# An antibody Fv against a heavy-metal-associated domain

The surface covered by this antibody was largely helical, with charged and nonpolar patches side by side and loops along its edge. It belonged to a heavy-metal-associated domain protein from Bacillota.

Target sequence: MGTITKQYTLEGLCCGNCAAKIKKDVSLLNGVRSADVNTDTALLSLEIDSGWNPDVLSGEITRIAAAHDEDIIVKEALA

Starting Fv: VH: EVQLVESGGGLVQPGKSLKLSCEASGFTFSDFDMHWVRQAPGRGLESVAYIRSDGSKIKYADAVKGRFTVSRDNAKNLLFLQMNILKSEDTAMYYCARQDGDIIYWGQGTMVTVSS VL: DIQMTQSPSSLPASLGDRVTINCQASQDIFKNVNWYQQKPGKAPKLLIYYADELMDGVPSRFSGSGSGRDSSFTISSLESEDIGSYYCQQNFIQPMTFGPGTKLEIK

Predicted structure:
Amino acid sequence: MGTITKQYTLEGLCCGNCAAKIKKDVSLLNGVRSADVNTDTALLSLEIDSGWNPDVLSGEITRIAAAHDEDIIVKEALA
Amino acid sequence: EVQLVESGGGLVQPGKSLKLSCEASGFTFSDFDMHWVRQAPGRGLESVAYIRSDGSKIKYADAVKGRFTVSRDNAKNLLFLQMNILKSEDTAMYYCARQDGDIIYWGQGTMVTVSS
Amino acid sequence: DIQMTQSPSSLPASLGDRVTINCQASQDIFKNVNWYQQKPGKAPKLLIYYADELMDGVPSRFSGSGSGRDSSFTISSLESEDIGSYYCQQNFIQPMTFGPGTKLEIK
Repeated sequence: MGTITKQYTLEGLCCGNCAAKIKKDVSLLNGVRSADVNTDTALLSLEIDSGWNPDVLSGEITRIAAAHDEDIIVKEALA
Repeated sequence: EVQLVESGGGLVQPGKSLKLSCEASGFTFSDFDMHWVRQAPGRGLESVAYIRSDGSKIKYADAVKGRFTVSRDNAKNLLFLQMNILKSEDTAMYYCARQDGDIIYWGQGTMVTVSS
Repeated sequence: DIQMTQSPSSLPASLGDRVTINCQASQDIFKNVNWYQQKPGKAPKLLIYYADELMDGVPSRFSGSGSGRDSSFTISSLESEDIGSYYCQQNFIQPMTFGPGTKLEIK
């Protein structure tokens, strides 16, 4: 069972505090092995288990981001 | 050393106004979100107001909306709480608090008493 | 706003006892809960953040756990200096909100 990488843009991310909290909470999601947030590019990068449904993760990521900063818009980065 | 020093508390009559100040030192004030939290005598802690580090986002507790205004002067390292139309239920110790991620740092508080 | 509840409201205990305080949020807050100790006339003192991380200088007899809606705070062996009020606080959605508190007393 391998892993895959997914990236999301956190449009409107403006502070390191929100980035750190989003990273911590996203890392707790089922199927997520690691998470990183690059504050300069506003990219959330996930390493997820290949058998996990990425569509469910997108919804959970959106909820987490909005809880920490309601102005953030989460978009899946183009592959 | 992080220091938060509140001032401006006192005894005031209902319906009057009072402005609280918090002077911050020992850190880069403009990097951190700030809060006002109050505690009525013998009661628990209640969040009053939140202001983002750059001032662009503000939240209030329902009990104070329309009466209280939070603001910050990042050049002078000051946080303010303008309290208008004070009621007896606003009597409390008011704390200035700095948020650093998960960690909240507290001042020692300033007492506000609203009484006839 | 997220409602926080806390039990018990008053906790008489003997020195050396294991003490546990429970906290519940009205919605999923993941691990975004802090625990404070407050002595009369003093500002709250942060003991535990992010459910289970101890602040520097906090004795190891203090611990926390939990995720989702439920969290708990434990003193493994109560000491006389631990008397005071304890509050949980969610740090997930602004405005931050607090549990109603637990008064810990020596019986």

Residues are numbered sequentially along each chain. Antibody residues are marked heavy or light, and all others belong to the target.

One helical stretch of the target presented N17, A20, K21, K24, D25 and L28. Another presented R63, I64, A67 and H68, and led into the acidic loop of D69, E70 and D71. In the starting design, the heavy chain met that loop and the lysines, while the light chain lay across the helices.

All structures and outcomes here came from calculation, and no affinity was measured. Each mutant was compared with the current lead, initially the starting design.

## 1. Light N32T

Light N32, in CDR-L1, hydrogen-bonded to target K21 and D25. Threonine in its place was predicted to weaken binding greatly, and no reliable complex emerged. Threonine is also polar, but it is shorter and branches next to the backbone, so it probably could not reproduce the amide's geometry.

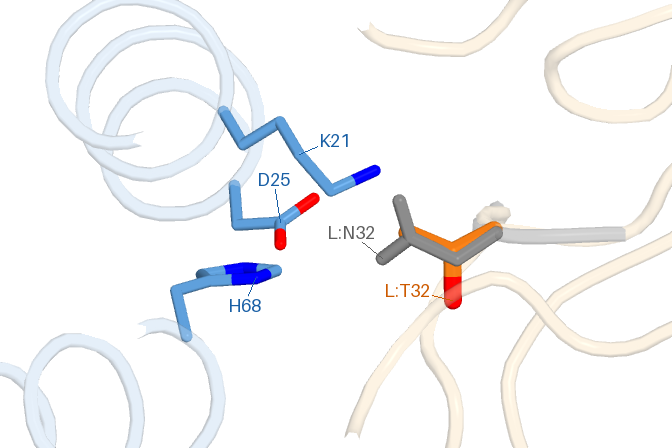
Light N32T overlaid on the lead's pose near target K21, D25 and H68, with the old side chain gray, the new one orange and target residues blue. Throughout, dashed lines are the polar contacts of just the one model drawn; only those that persist from model to model count as bonds in the text.

## 2. Light F30W

Light F30, also in CDR-L1, rested against target D25, L28, L29 and I64. The calculation strongly disfavored tryptophan and could not place the antibody with confidence. A largely nonpolar patch suits an aromatic ring chemically, but the larger indole may have needed more room than was available.

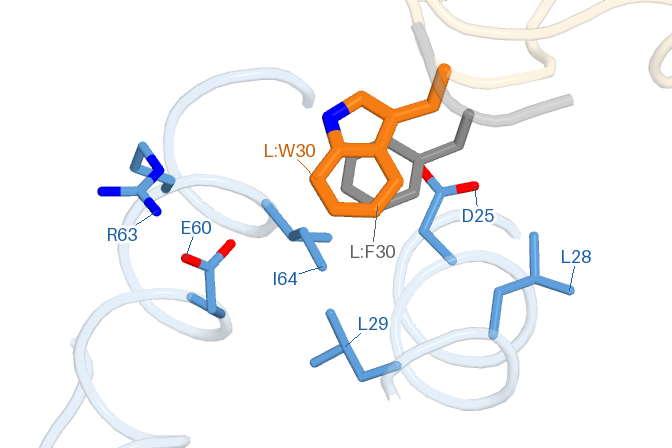
Light F30W beside target D25, L28, L29 and I64.

## 3. Heavy K57R

In CDR-H2, heavy K57 formed a salt bridge with target D69 and leaned on E70. The arginine mutant was about as good a predicted binder, and the lead stayed unchanged. Arginine kept those interactions, although heavy G101 lost its backbone hydrogen bond to target N17. Either long, positive side chain seemed to suit the acidic loop.

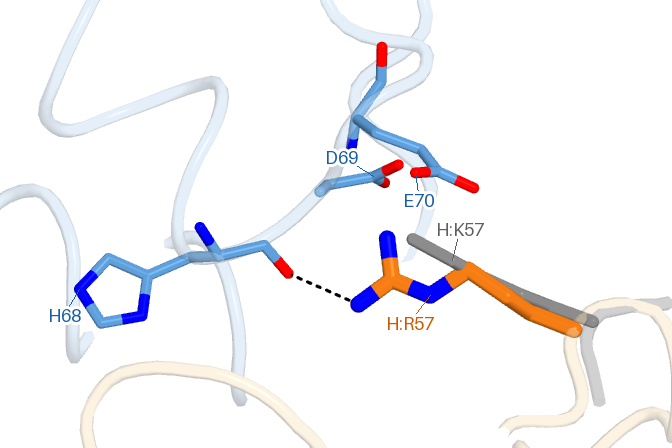
Heavy K57R near target H68, D69 and E70.

## 4. Heavy K59N

Heavy K59, further along CDR-H2, was paired with target E70 in a salt bridge. Asparagine made a far poorer predicted binder, with no dependable model of the complex. Being short and neutral, it presumably lacked the reach and charge to engage the glutamate.

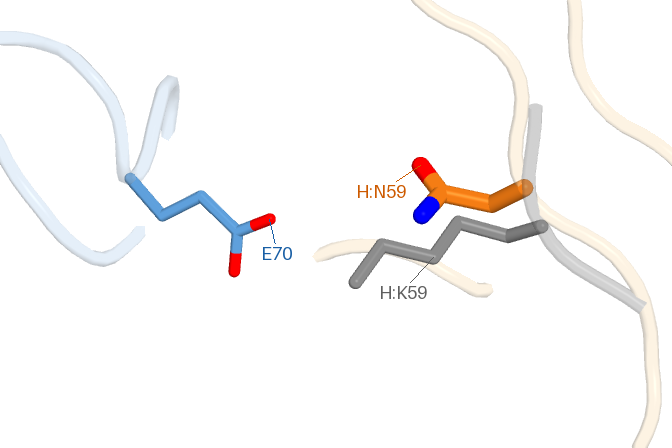
Heavy K59N near target E70.

## 5. Light I93F

Light I93, in CDR-L3, lay against target A67. Phenylalanine was heavily disfavored by the calculation, which left the binding arrangement uncertain. Alanine offers only a small nonpolar surface, and a broad, rigid ring may have been hard to seat against it.

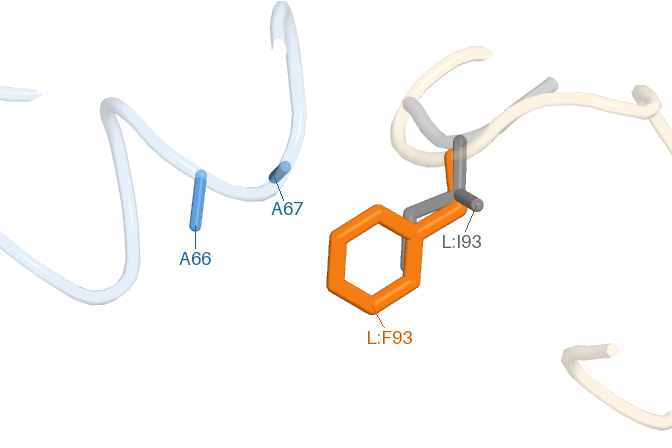
Light I93F beside target A66 and A67.

## 6. Light F92R

Light F92, in CDR-L3, covered target A67 and H68 and made a backbone hydrogen bond to H68. Predicted binding weakened sharply with arginine, and no trustworthy pose was found. The mutation removed an aromatic face and probably put a charge where nonpolar packing was needed.

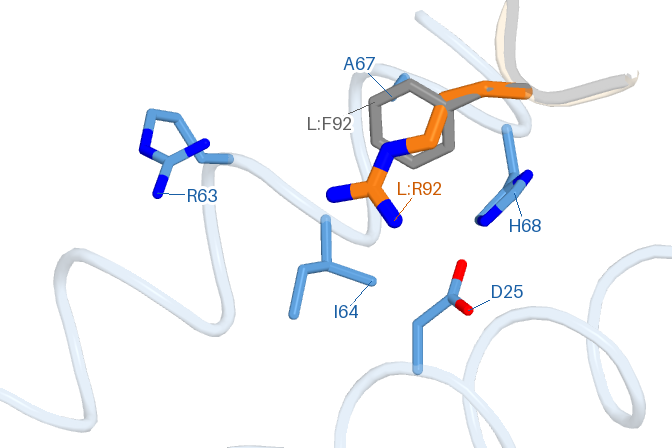
Light F92R overlaid on the lead's pose near target I64, A67 and H68.

## 7. Heavy Q99E

Heavy Q99, in CDR-H3, only grazed target N17. Glutamate was predicted to strengthen binding, and this mutant became the current lead.

Heavy E99 formed a salt bridge with target K21, and light D28 gained one with R63. Meanwhile, K21 lost its links to heavy D102 and light N32, and heavy K57 stopped packing against E70. Adding a negative charge near a lysine, with little change in shape, plausibly helped, although the lysine had exchanged partners in the process.

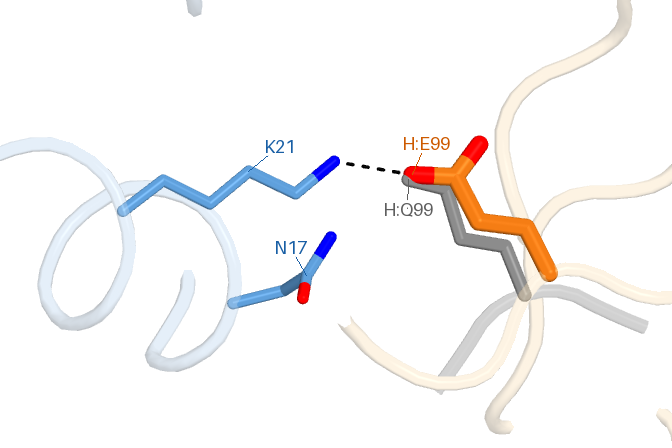
Heavy Q99E near target N17 and K21.

## 8. Light N32H

In the current lead, light N32 hydrogen-bonded to target D25. Histidine was disfavored by the calculation. It kept a hydrogen bond to D25 and added packing against it, so the contacts did not explain the decline. The ring may have fitted less comfortably than the compact amide.

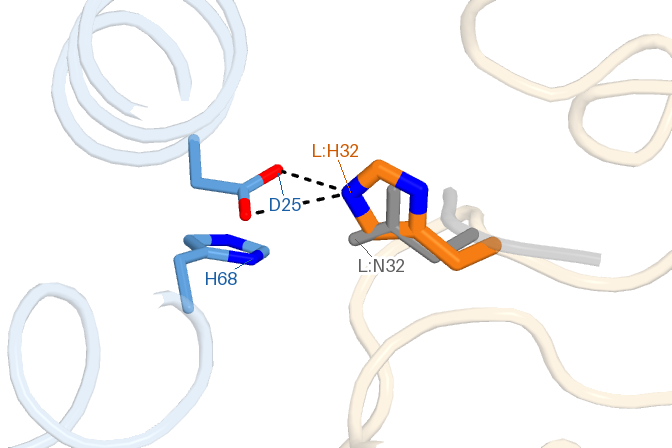
Light N32H beside target D25 and H68.

## 9. Heavy D102Q

Heavy D102, in CDR-H3, held target K24 in a salt bridge. Changing it to glutamine gave a poorer predicted binder. The new residue made no lasting contact with the target, suggesting that a neutral amide could not stand in for the charge opposite this lysine.

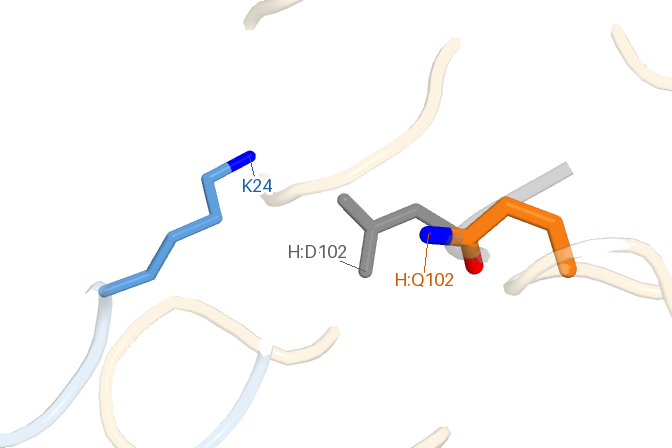
Heavy D102Q near target K24.

## 10. Light F92M

The ring of light F92 lay on target A67 and H68. Methionine was predicted to weaken binding, although it touched the same residues. A flexible, nonpolar chain may have covered them less well than a flat ring. The milder penalty than with arginine was consistent with a preference for nonpolar character.

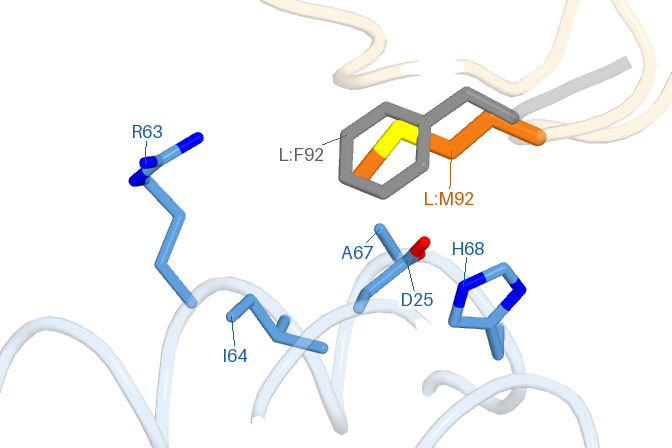
Light F92M near target I64, A67 and H68.

## 11. Heavy D33S

Heavy D33, in CDR-H1, made only marginal contact with target N17. Serine left predicted binding essentially unchanged and was not carried forward. It had no persistent target contact, and there had apparently been little to lose.

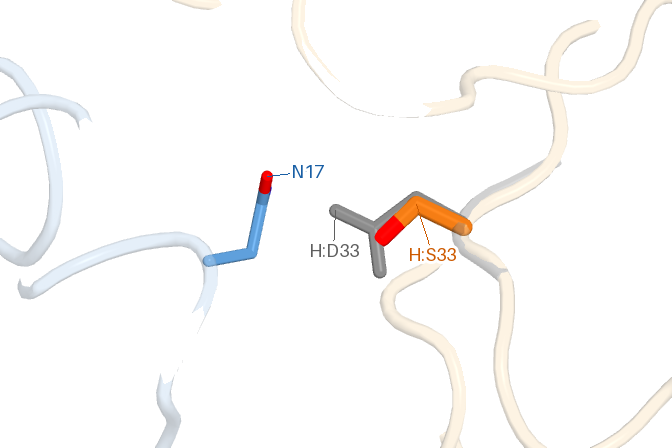
Heavy D33S near target N17.

## 12. Light N32Y

Tyrosine next replaced light N32, the hydrogen-bonding partner of target D25. This mutant was a much poorer predicted binder, and its placement on the target was unresolved. Together with threonine and histidine, it suggested that polarity alone was insufficient and that the site depended on asparagine's size and shape.

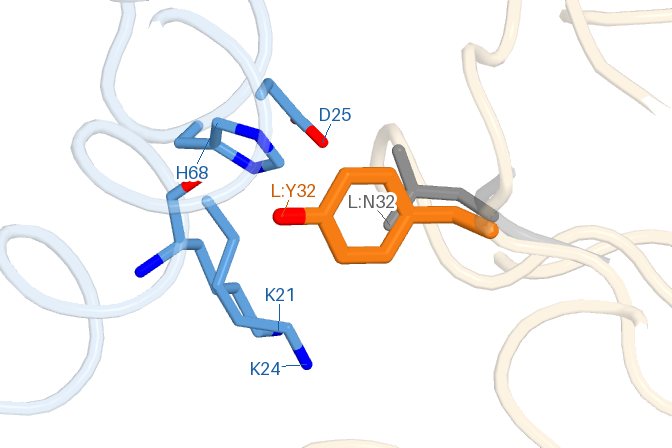
Light N32Y overlaid on the lead's pose near target K21, K24, D25 and H68.

## 13. Light I93R

Light I93, still against target A67, was changed to arginine. The calculation showed no clear preference, so isoleucine stayed. Arginine also packed against A67, and light D28 gained a backbone hydrogen bond to R63. Unlike the phenylalanine ring, arginine's flexible stem could perhaps lie on the alanine while its charged tip turned toward solvent.

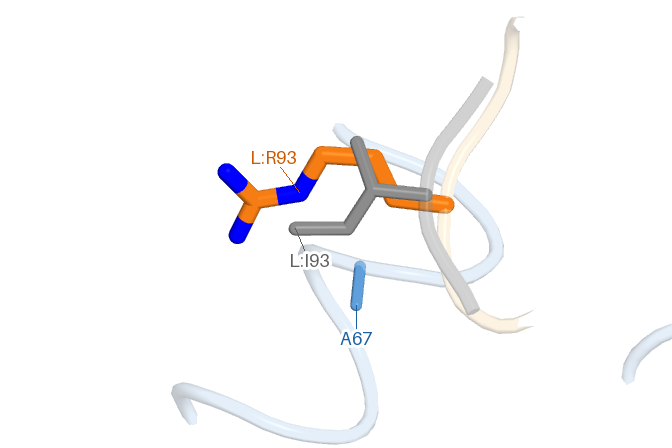
Light I93R beside target A67.

## 14. Heavy G101I

Heavy G101, in CDR-H3, by then only brushed target N17 and K21. Isoleucine was favored by the calculation and joined heavy E99 in the current lead. It packed against target A20 and made a backbone hydrogen bond to N17. Glycine has no side chain, so isoleucine probably filled unused space on the helix, and it may also have stiffened the loop.

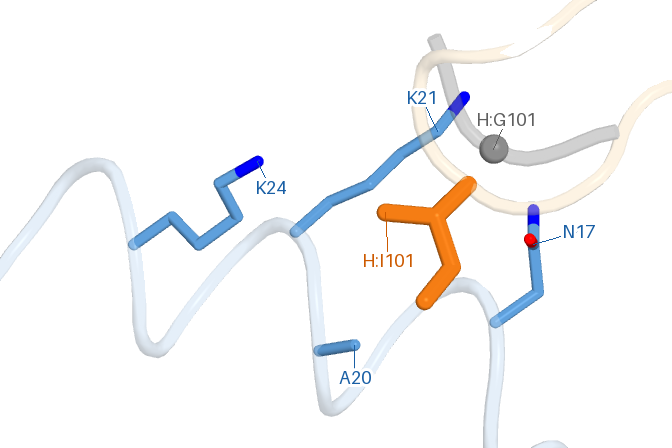
Heavy G101I near target N17, A20, K21 and K24.

## 15. Heavy E99Y

Heavy E99 formed a salt bridge with target K21. Tyrosine here was predicted to weaken binding severely. It found no stable target contact, while K21 returned to heavy D102 and light N32. Since the lysine still had partners, poor accommodation of the bulky ring may have contributed.

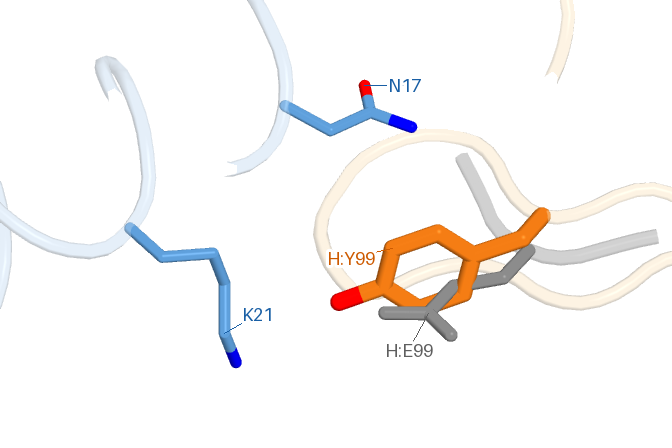
Heavy E99Y near target N17 and K21.

## 16. Heavy E99Q

This mutation restored the starting glutamine in place of heavy E99, the partner of target K21. Predicted binding hardly moved, and the current lead kept glutamate.

Glutamine only skimmed N17 and K21, but K21 gained a salt bridge to heavy D102 and hydrogen bonds to light N91, which may have compensated. Glutamate's earlier advantage was therefore not evident with heavy I101 present. The result also suggested that tyrosine's penalty came from more than lost charge.

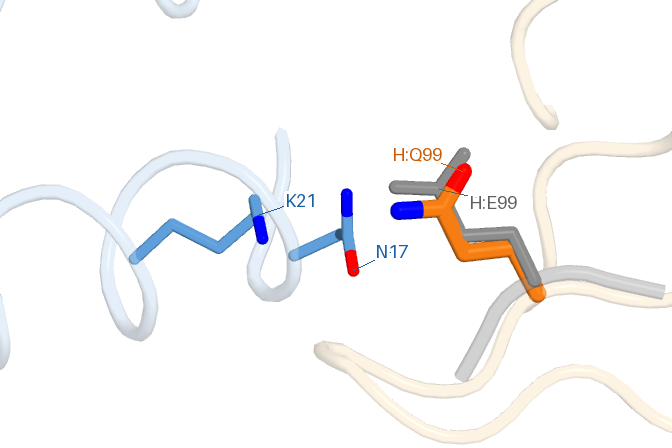
Heavy E99Q near target N17 and K21.

## 17. Light F30W

Light F30 still touched target D25, L28, L29 and I64 when tryptophan was tried in the current lead. The calculation disfavored it again, though less severely. This time a complex could be modelled, with the indole against L28, L29 and I64 but no longer against D25. Its bulk may have prevented a close fit.

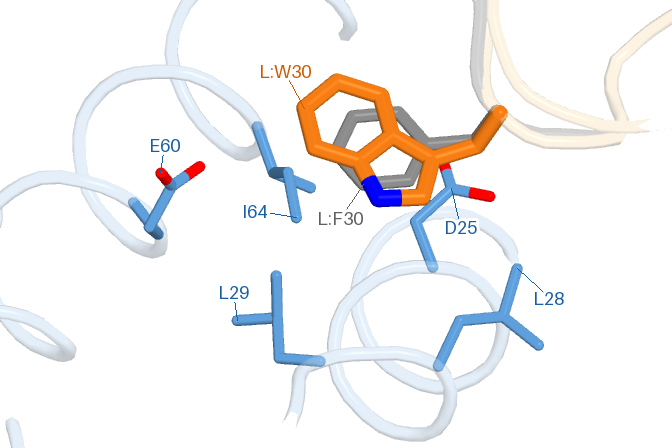
Light F30W beside target D25, L28, L29 and I64.

## 18. Light F30V

Valine replaced light F30 at the same patch of target D25, L28, L29 and I64. The mutant was a better predicted binder and became the current lead.

Valine itself packed only against D25. However, light D28 gained packing and a backbone hydrogen bond with target R63, and light Y50 came to rest on L28. The smaller side chain probably let its neighbors settle closer, which would also fit tryptophan's poor showing.

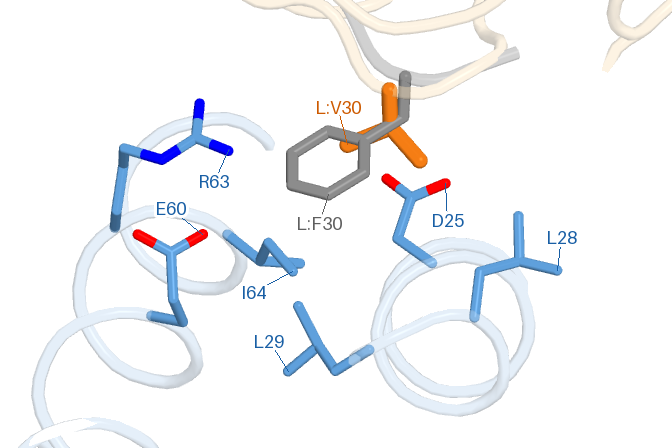
Light F30V near target D25, L28, L29, R63 and I64.

## The resulting design

The best design carried heavy Q99E, heavy G101I and light F30V. It was a far better predicted binder than the starting Fv, and its interface was modelled with confidence.

Final Fv: VH: EVQLVESGGGLVQPGKSLKLSCEASGFTFSDFDMHWVRQAPGRGLESVAYIRSDGSKIKYADAVKGRFTVSRDNAKNLLFLQMNILKSEDTAMYYCAREDIDIIYWGQGTMVTVSS VL: DIQMTQSPSSLPASLGDRVTINCQASQDIVKNVNWYQQKPGKAPKLLIYYADELMDGVPSRFSGSGSGRDSSFTISSLESEDIGSYYCQQNFIQPMTFGPGTKLEIK

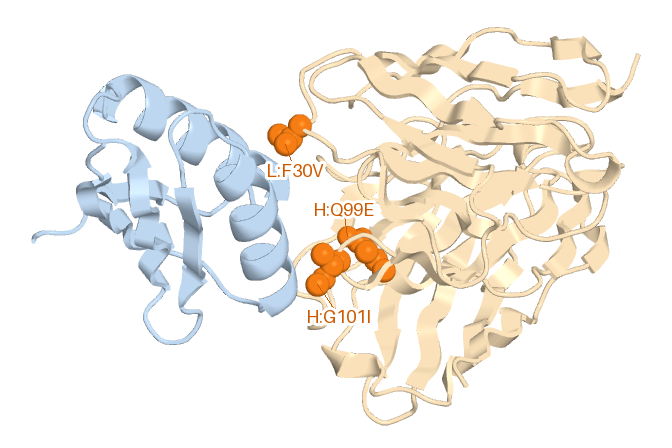
The whole final complex, with the target pale blue, the antibody pale orange and side chains that differ from the start as orange spheres.

## What this target wants from a binder

The predictions favored complementary charges. Heavy R52, K57 and K59 faced the target's acidic loop, with lysine or arginine acceptable at heavy 57. Heavy D102 paired with target K24, heavy E99 with K21, and light D28 with R63. Neutral amides were costly at heavy 59 and 102, whereas glutamine could serve at heavy 99 once heavy I101 was present.

On the helices, the calculation favored well-fitted side chains: isoleucine at heavy 101 over target A20, a small valine at light 30, asparagine at light 32 beside D25, and phenylalanine at light 92 over A67 and H68. Light 93 accepted isoleucine or arginine. Light K31 and Y50 covered target L28, with Y50 also engaging K24 and D25, but like heavy R52 and light D28 they were never varied.

The predictions argued against tryptophan at light 30, rings at light 32, light 93 and heavy 99, threonine at light 32, and arginine or methionine at light 92. Added bulk was favored where glycine had left room, and a smaller side chain where it appeared to let neighboring residues reach the target.